# Recognition of the nitrite reductase small subunit by a minibinder

A histidine sits on a strand of the small subunit of nitrite reductase [NAD(P)H] from Pseudomonadota, offering a ring that can both pack and hydrogen-bond. Its partner here is a 64-residue, three-helix minibinder.

Target: MSSWNEVVALENIPVLGSRVFRTADQDIAIFRTRDDSVFALHNSCPHKGGVLSEGIVHGHKVTCPLHNWVINLEDGEAQGADEGHAACFETKVEAGIVFINL

Starting binder: GTDPDDPDPYLPPGSSDAEVAAARIERRARDPAWLRLLERAIEQEADEDARAFRRAYRAWRRRQ

Structure prediction before any mutation:
Amino acid sequence: MSSWNEVVALENIPVLGSRVFRTADQDIAIFRTRDDSVFALHNSCPHKGGVLSEGIVHGHKVTCPLHNWVINLEDGEAQGADEGHAACFETKVEAGIVFINL
Amino acid sequence: GTDPDDPDPYLPPGSSDAEVAAARIERRARDPAWLRLLERAIEQEADEDARAFRRAYRAWRRRQ
């Protein structure tokens, strides 16, 4: 059974940036795009484990710091190459607060 | 990612893409690895945010 977890106020996520939410099992990167969409991915690049929260956010994508892979924030899929997927989590924003479904 | 204990400079609501890009660079350019990543990303990507980063990066570089 999954549930919604309060994470952070939207205003505290830098635009074109991210915040990391740590759980017992994993780190989750929570990205804020210029249009204030929010996306949550497992905070590890699928190729060689680069830290996605340290990447460059542009459009609805993040460019991974380790080998410059471009990951689509909407579905966690690597662009170009088809070998990688970062686990993604549903998000919502209610009354200015970001939630993720774990 | 952004350290919550060292937040980005304040940007008013409705800040332009150029203002956002400049603020990200000002925060992160002290990290040479991030700067090299930015240089590669702006060469390879053509979206509106990448263009804003390219313009902001060129302006920042001239001040160095």

All structures are computed, and every verdict on binding is a prediction drawn from them, not a measurement. Each change is made to the baseline, the best binder so far. Target residues are labeled as such; all others are the binder's.

## 1. p.Glu45Arg

The modeled complex suggests that p.Glu45Arg greatly loosens binding. Loop residue Glu45 rests against target His58, whereas the variant has no reliable placement. A longer, positive side chain may suit this spot poorly.

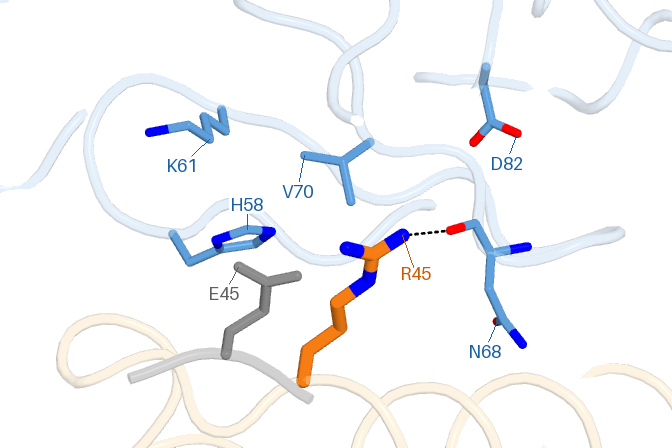
The p.Glu45Arg change (old side chain gray, new orange) near target His58 and Lys61 (blue). Each close-up shows one of several predicted models, with close polar atoms joined by dashes; the text counts only contacts that most of the models share.

## 2. p.Asp3Glu and p.Asp49Tyr

This design is predicted to bind far worse, and its docking is uncertain. Loop residue Asp3 only grazes target Arg19, but Asp49, in helix 3, forms a salt bridge with target Arg34 and hydrogen-bonds to the backbone of target Gly59. Losing that carboxylate is the likelier cause, though neither change is isolated.

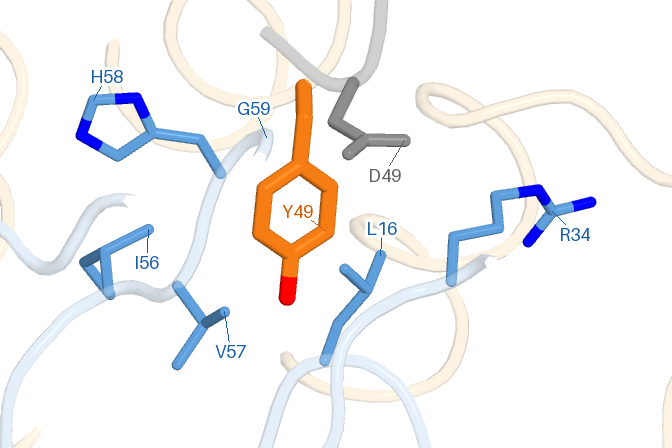
The p.Asp49Tyr change beside target Leu16, Arg34, His58 and Gly59.

## 3. p.Leu38Lys and p.Glu48Leu

The model suggests that these changes leave affinity much lower, with no dependable pose. Leu38, in helix 2, lies against target Ile56, while Glu48, in helix 3, pairs with target Arg34. Charging a nonpolar contact and removing a salt bridge could each hurt.

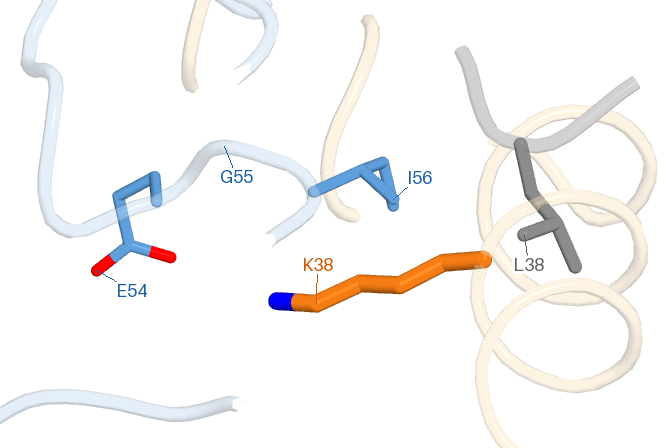
The p.Leu38Lys change near target Glu54 and Ile56.

## 4. p.Leu37Gln

Applied to the baseline, p.Leu37Gln is predicted to disfavor binding strongly. From helix 2, Leu37 covers target Gly55, Ile56, Cys64 and Pro65. Glutamine may sacrifice that packing without placing its amide usefully, although its geometry is unresolved.

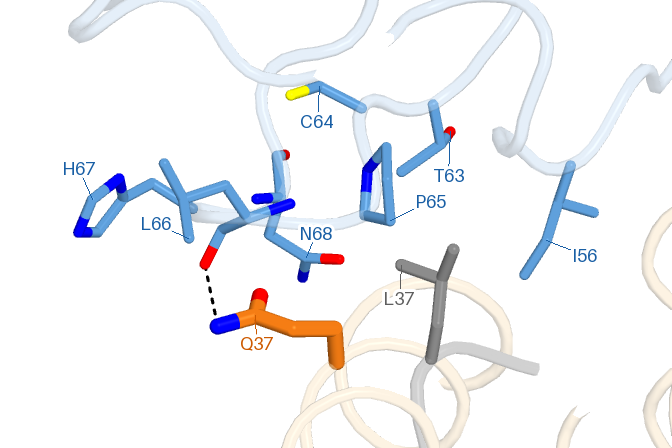
The p.Leu37Gln change among target Ile56, Cys64, Pro65 and Asn68.

## 5. p.Arg24Asp and p.Arg28Lys

With both changes in helix 1, the complex is expected to be less stable. Arg24 skims target residues Pro14 through Gly17, and Arg28 forms a salt bridge with target Glu54. Aspartate reverses one charge and lysine reshapes the other; without a trustworthy structure, the cause remains open.

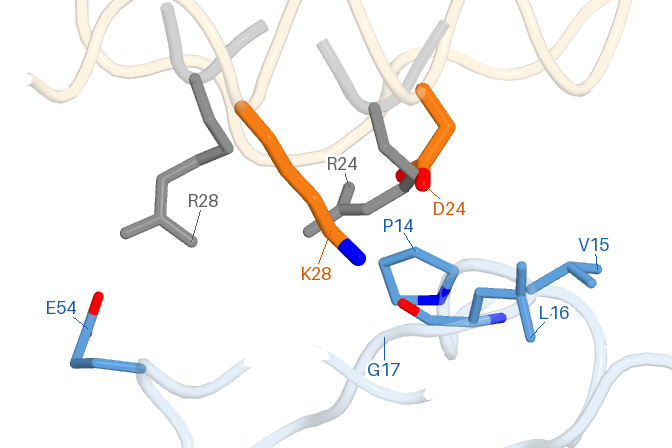
The p.Arg24Asp and p.Arg28Lys changes, laid onto the earlier pose, near target Val15, Leu16 and Glu54.

## 6. p.Tyr10Val

The modeled complex suggests that p.Tyr10Val greatly tightens binding. Loop residue Tyr10 makes no lasting contact, whereas valine nestles against target Asn12 and Pro14. Pro4 also reaches target Arg22, and Asp8 gains a backbone hydrogen bond to target Arg19, though Phe53 leaves target Leu16. The compact side chain probably lets the loop settle. This design becomes the baseline.

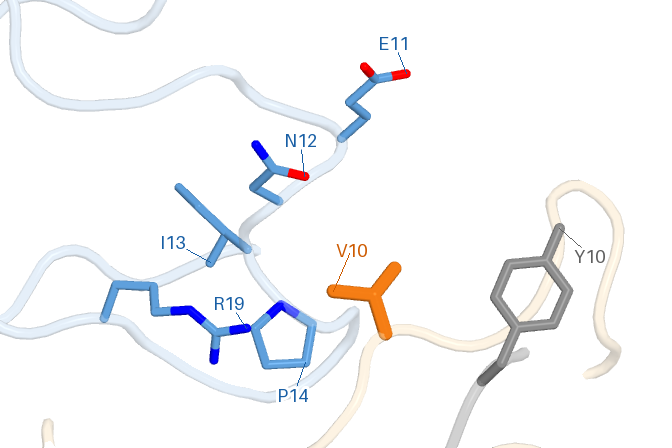
The p.Tyr10Val change near target Asn12 and Pro14, with the old binder laid onto the new pose.

## 7. p.Val10Leu

The p.Val10Leu design is predicted to bind worse. Leucine keeps valine's partners and adds target Ile13, but Pro4 leaves target Arg22 and Arg40 loses its hydrogen bond to target Asn68. The extra bulk may disturb the wider fit, and valine stays.

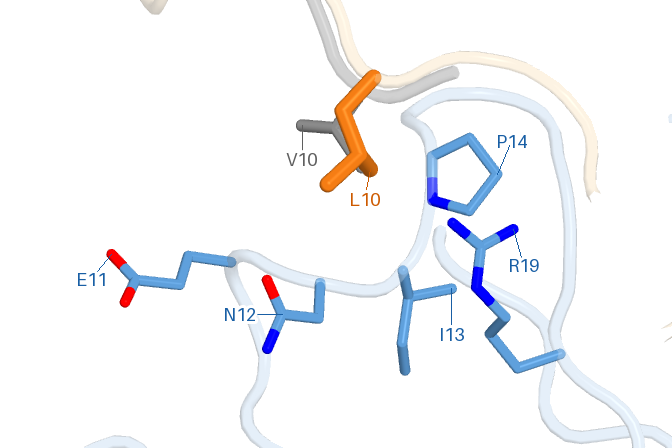
The p.Val10Leu change beside target Asn12, Ile13 and Pro14.

## 8. p.Pro7Asn and p.Asp47Leu

These loop changes leave computed affinity much lower and the docking undefined. Pro7 leans on target Arg19, while Asp47 touches and hydrogen-bonds to target His58. Losing either proline's rigidity or aspartate's polarity could contribute.

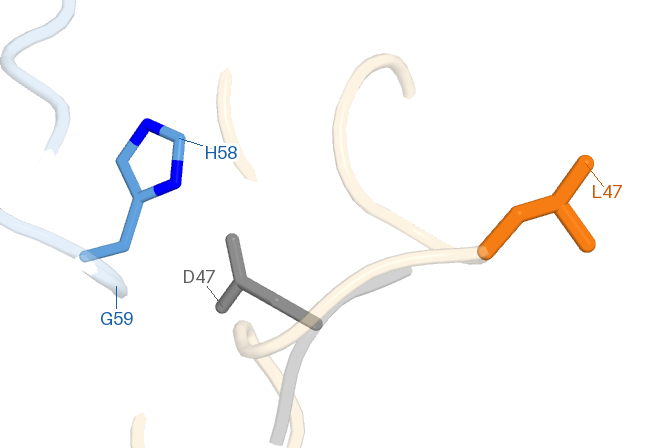
The p.Asp47Leu change, laid onto the earlier pose, near target His58 and Gly59.

## 9. p.Arg24Ile and p.Glu45Tyr

Applied together, these changes strongly disfavor modeled binding, and no convincing pose emerges. Baseline Arg24 now hydrogen-bonds to the backbone of target Val15 and Leu16, which isoleucine's side chain cannot do. Glu45, against target His58, is again replaced by something bulkier, so both changes are suspect.

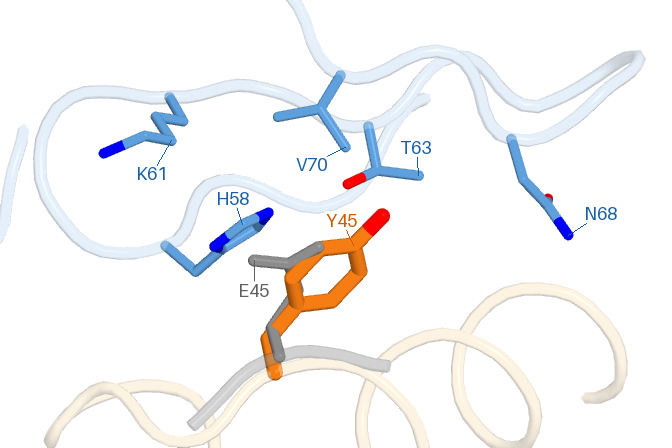
The p.Glu45Tyr change near target His58, Lys61 and Thr63.

## 10. p.Leu37Asn and p.Ala50Met

If the binder acquires this pair, the complex is expected to be more stable. Asn37 gives up much of leucine's packing but retains target Pro65 and hydrogen-bonds to target Asn68. In helix 3, Met50 presses on target His58, which alanine hardly reaches. Thr2 gains a hydrogen bond to target Ser53, while Ala41 eases off target Thr63.

Asparagine may position its amide better than the longer glutamine, or methionine may offset a loss. Both changes carry forward.

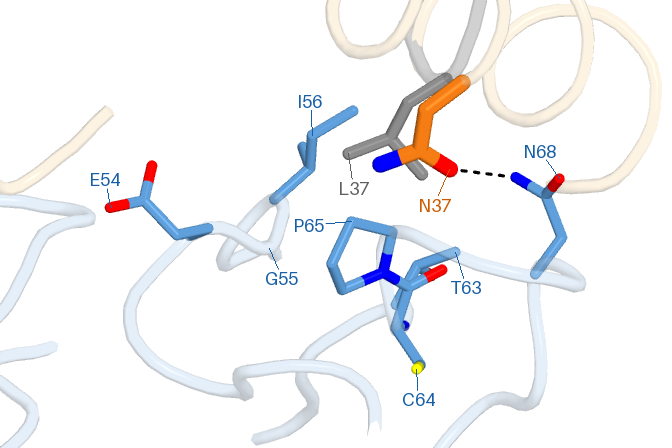
The p.Leu37Asn change among target Ile56, Pro65 and Asn68.

## 11. p.Asp47Tyr

The modeled complex suggests that p.Asp47Tyr leaves binding about the same. Tyrosine trades a hydrogen bond for broader packing across target His58, Lys61 and Val70. Asp49 takes over hydrogen bonding to target His58 but loses target Leu16 and Gly59. Gains and losses seem to cancel, and Asp47 stays.

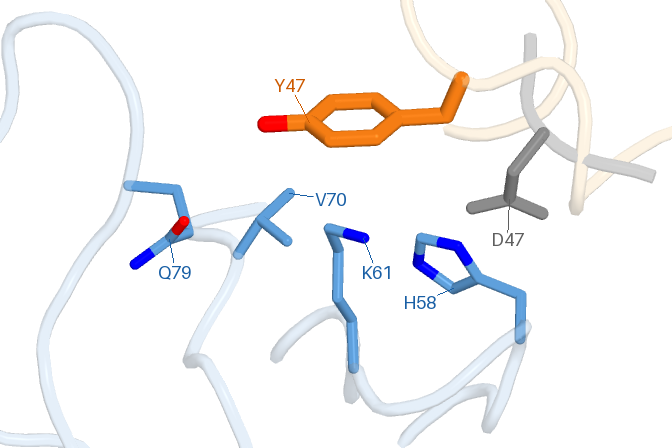
The p.Asp47Tyr change near target His58, Lys61 and Val70, with the old binder laid onto the new pose.

## 12. p.Gly1Pro and p.Glu39Leu

This design is predicted to bind far worse. Terminal Gly1 merely brushes target Glu54; neither Pro1 nor position 39, in helix 2, holds a steady contact. Yet the binder shifts, and its first loop loses contacts with target Asn12, Arg19 and Ser53. Local contacts do not explain the shift.

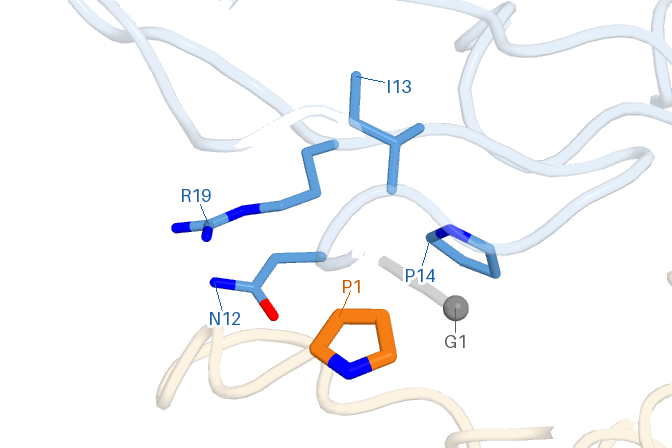
The p.Gly1Pro change with target Asn12, Pro14 and Arg19, the old binder laid onto the new pose.

## 13. p.Val10Leu and p.Ala41Leu

The model suggests that this pair lowers affinity. Leu10 again adds target Ile13, and Leu41, in helix 2, meets target Ile56, His58 and Thr63. However, Thr2, Asp8 and Asn37 lose hydrogen bonds, although Asn37 finds another to target Cys64. Added bulk apparently costs more than it returns.

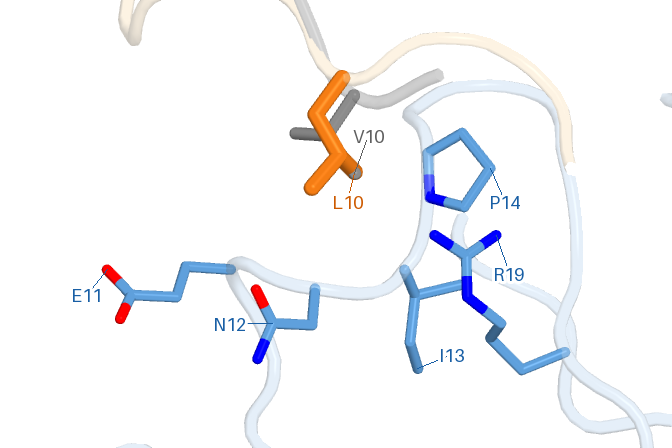
The p.Val10Leu change with target Asn12, Ile13 and Pro14.

## 14. p.Arg40His and p.Met50Ser

Applied to the baseline, these changes strongly disfavor predicted binding. His40, in helix 2, keeps arginine's contact with target Asn68 and adds a hydrogen bond, but Ser50 scarcely reaches target His58, and Thr2 and Asn37 lose hydrogen bonds. Lost methionine packing is a plausible cause, though untested alone.

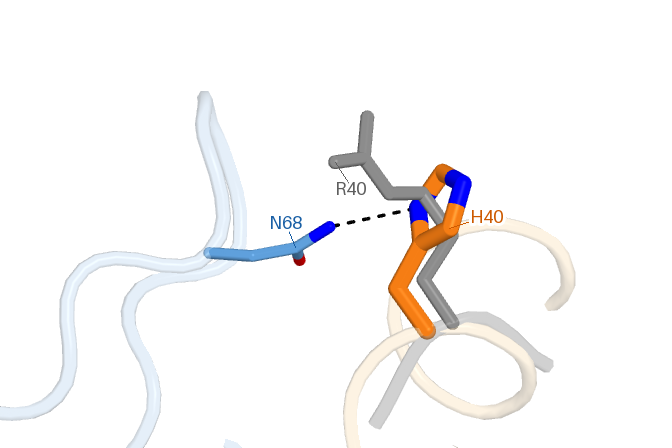
The p.Arg40His change beside target Asn68.

## 15. p.Asp17Glu

With p.Asp17Glu, the complex is expected to be about as stable as before. This helix 1 position still rests on target Arg34 but loses its salt bridge, suggesting that the charge pairing adds little. The baseline stands.

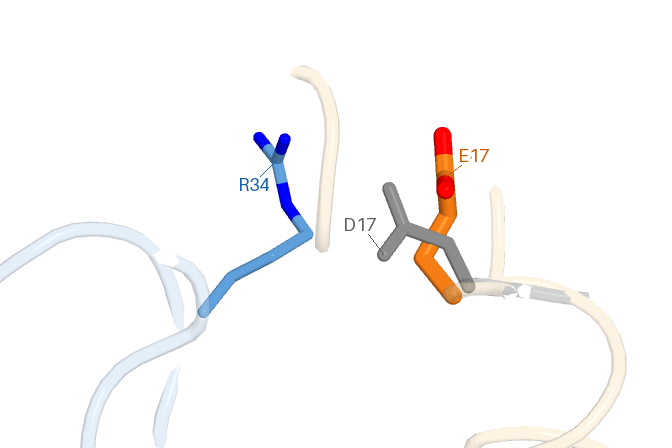
The p.Asp17Glu change beside target Arg34.

## 16. p.Asp17Leu and p.Arg28Gly

The modeled complex suggests that these changes tighten binding. Leu17 lies against target Arg34 without a salt bridge, and Gly28 abandons target Glu54. Meanwhile Val20, Asn37 and Phe53 gain packing on target Val15, Ile56 and Leu16, respectively. Closer nonpolar contact may outweigh the lost polar interactions, though neither change can be credited alone. Both join the baseline.

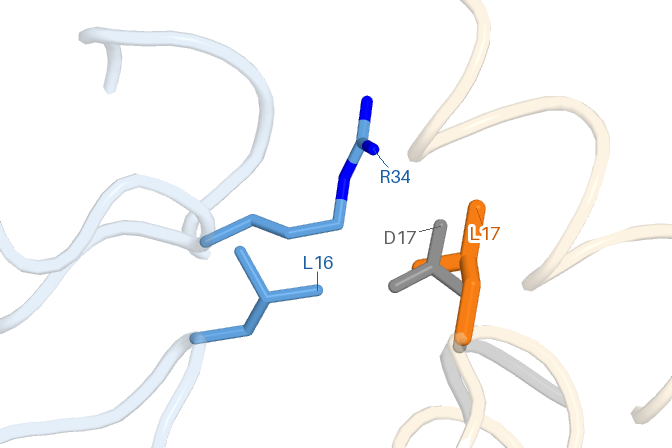
The p.Asp17Leu change near target Leu16 and Arg34.

## 17. p.Glu48Tyr

The p.Glu48Tyr design is predicted to bind far worse and cannot be placed reliably. Neutral tyrosine cannot reproduce the salt bridge from Glu48 to target Arg34, which suggests that this charge pair matters.

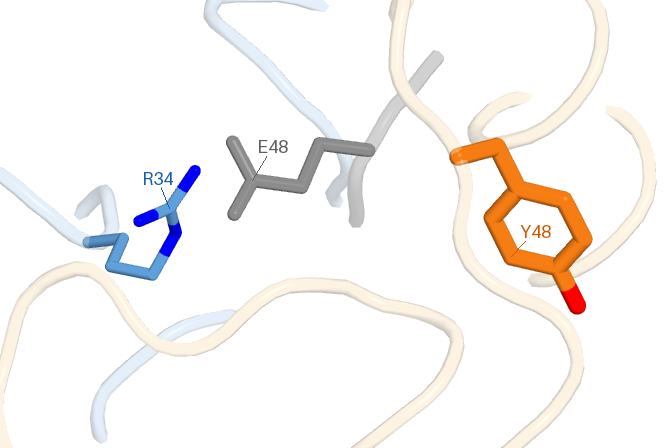
The p.Glu48Tyr change, laid onto the earlier pose, beside target Arg34.

## What the target favors

The best binder is design 16, predicted to bind far better than the start. It carries p.Tyr10Val, p.Asp17Leu, p.Arg28Gly, p.Leu37Asn and p.Ala50Met.

Final binder: GTDPDDPDPVLPPGSSLAEVAAARIERGARDPAWLRNLERAIEQEADEDMRAFRRAYRAWRRRQ

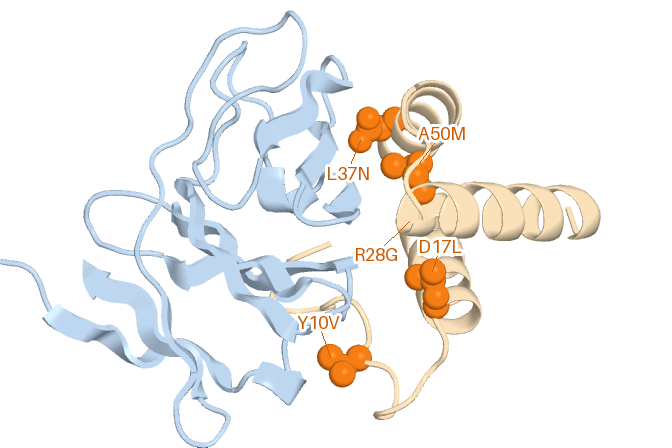
The final complex, target pale blue and binder pale orange, with side chains that differ from the start as orange spheres.

The predictions favor acidic side chains at position 48 and probably 49, facing target Arg34; salt bridges from 17 and 28 appear dispensable. Around target His58, they favor glutamate at 45, aspartate or tyrosine at 47, and methionine at 50, the last in combination with Asn37 bonding to target Asn68.

They also favor compact valine at 10, against target Asn12 and Pro14. Val20, Trp34, Leu38 and Phe53 supply nonpolar cover for target Val15, Leu16 and Ile56, though none is tested alone. The predictions argue against larger residues at 10 or 45, glutamine at 37, and stripping the carboxylates from helix 3.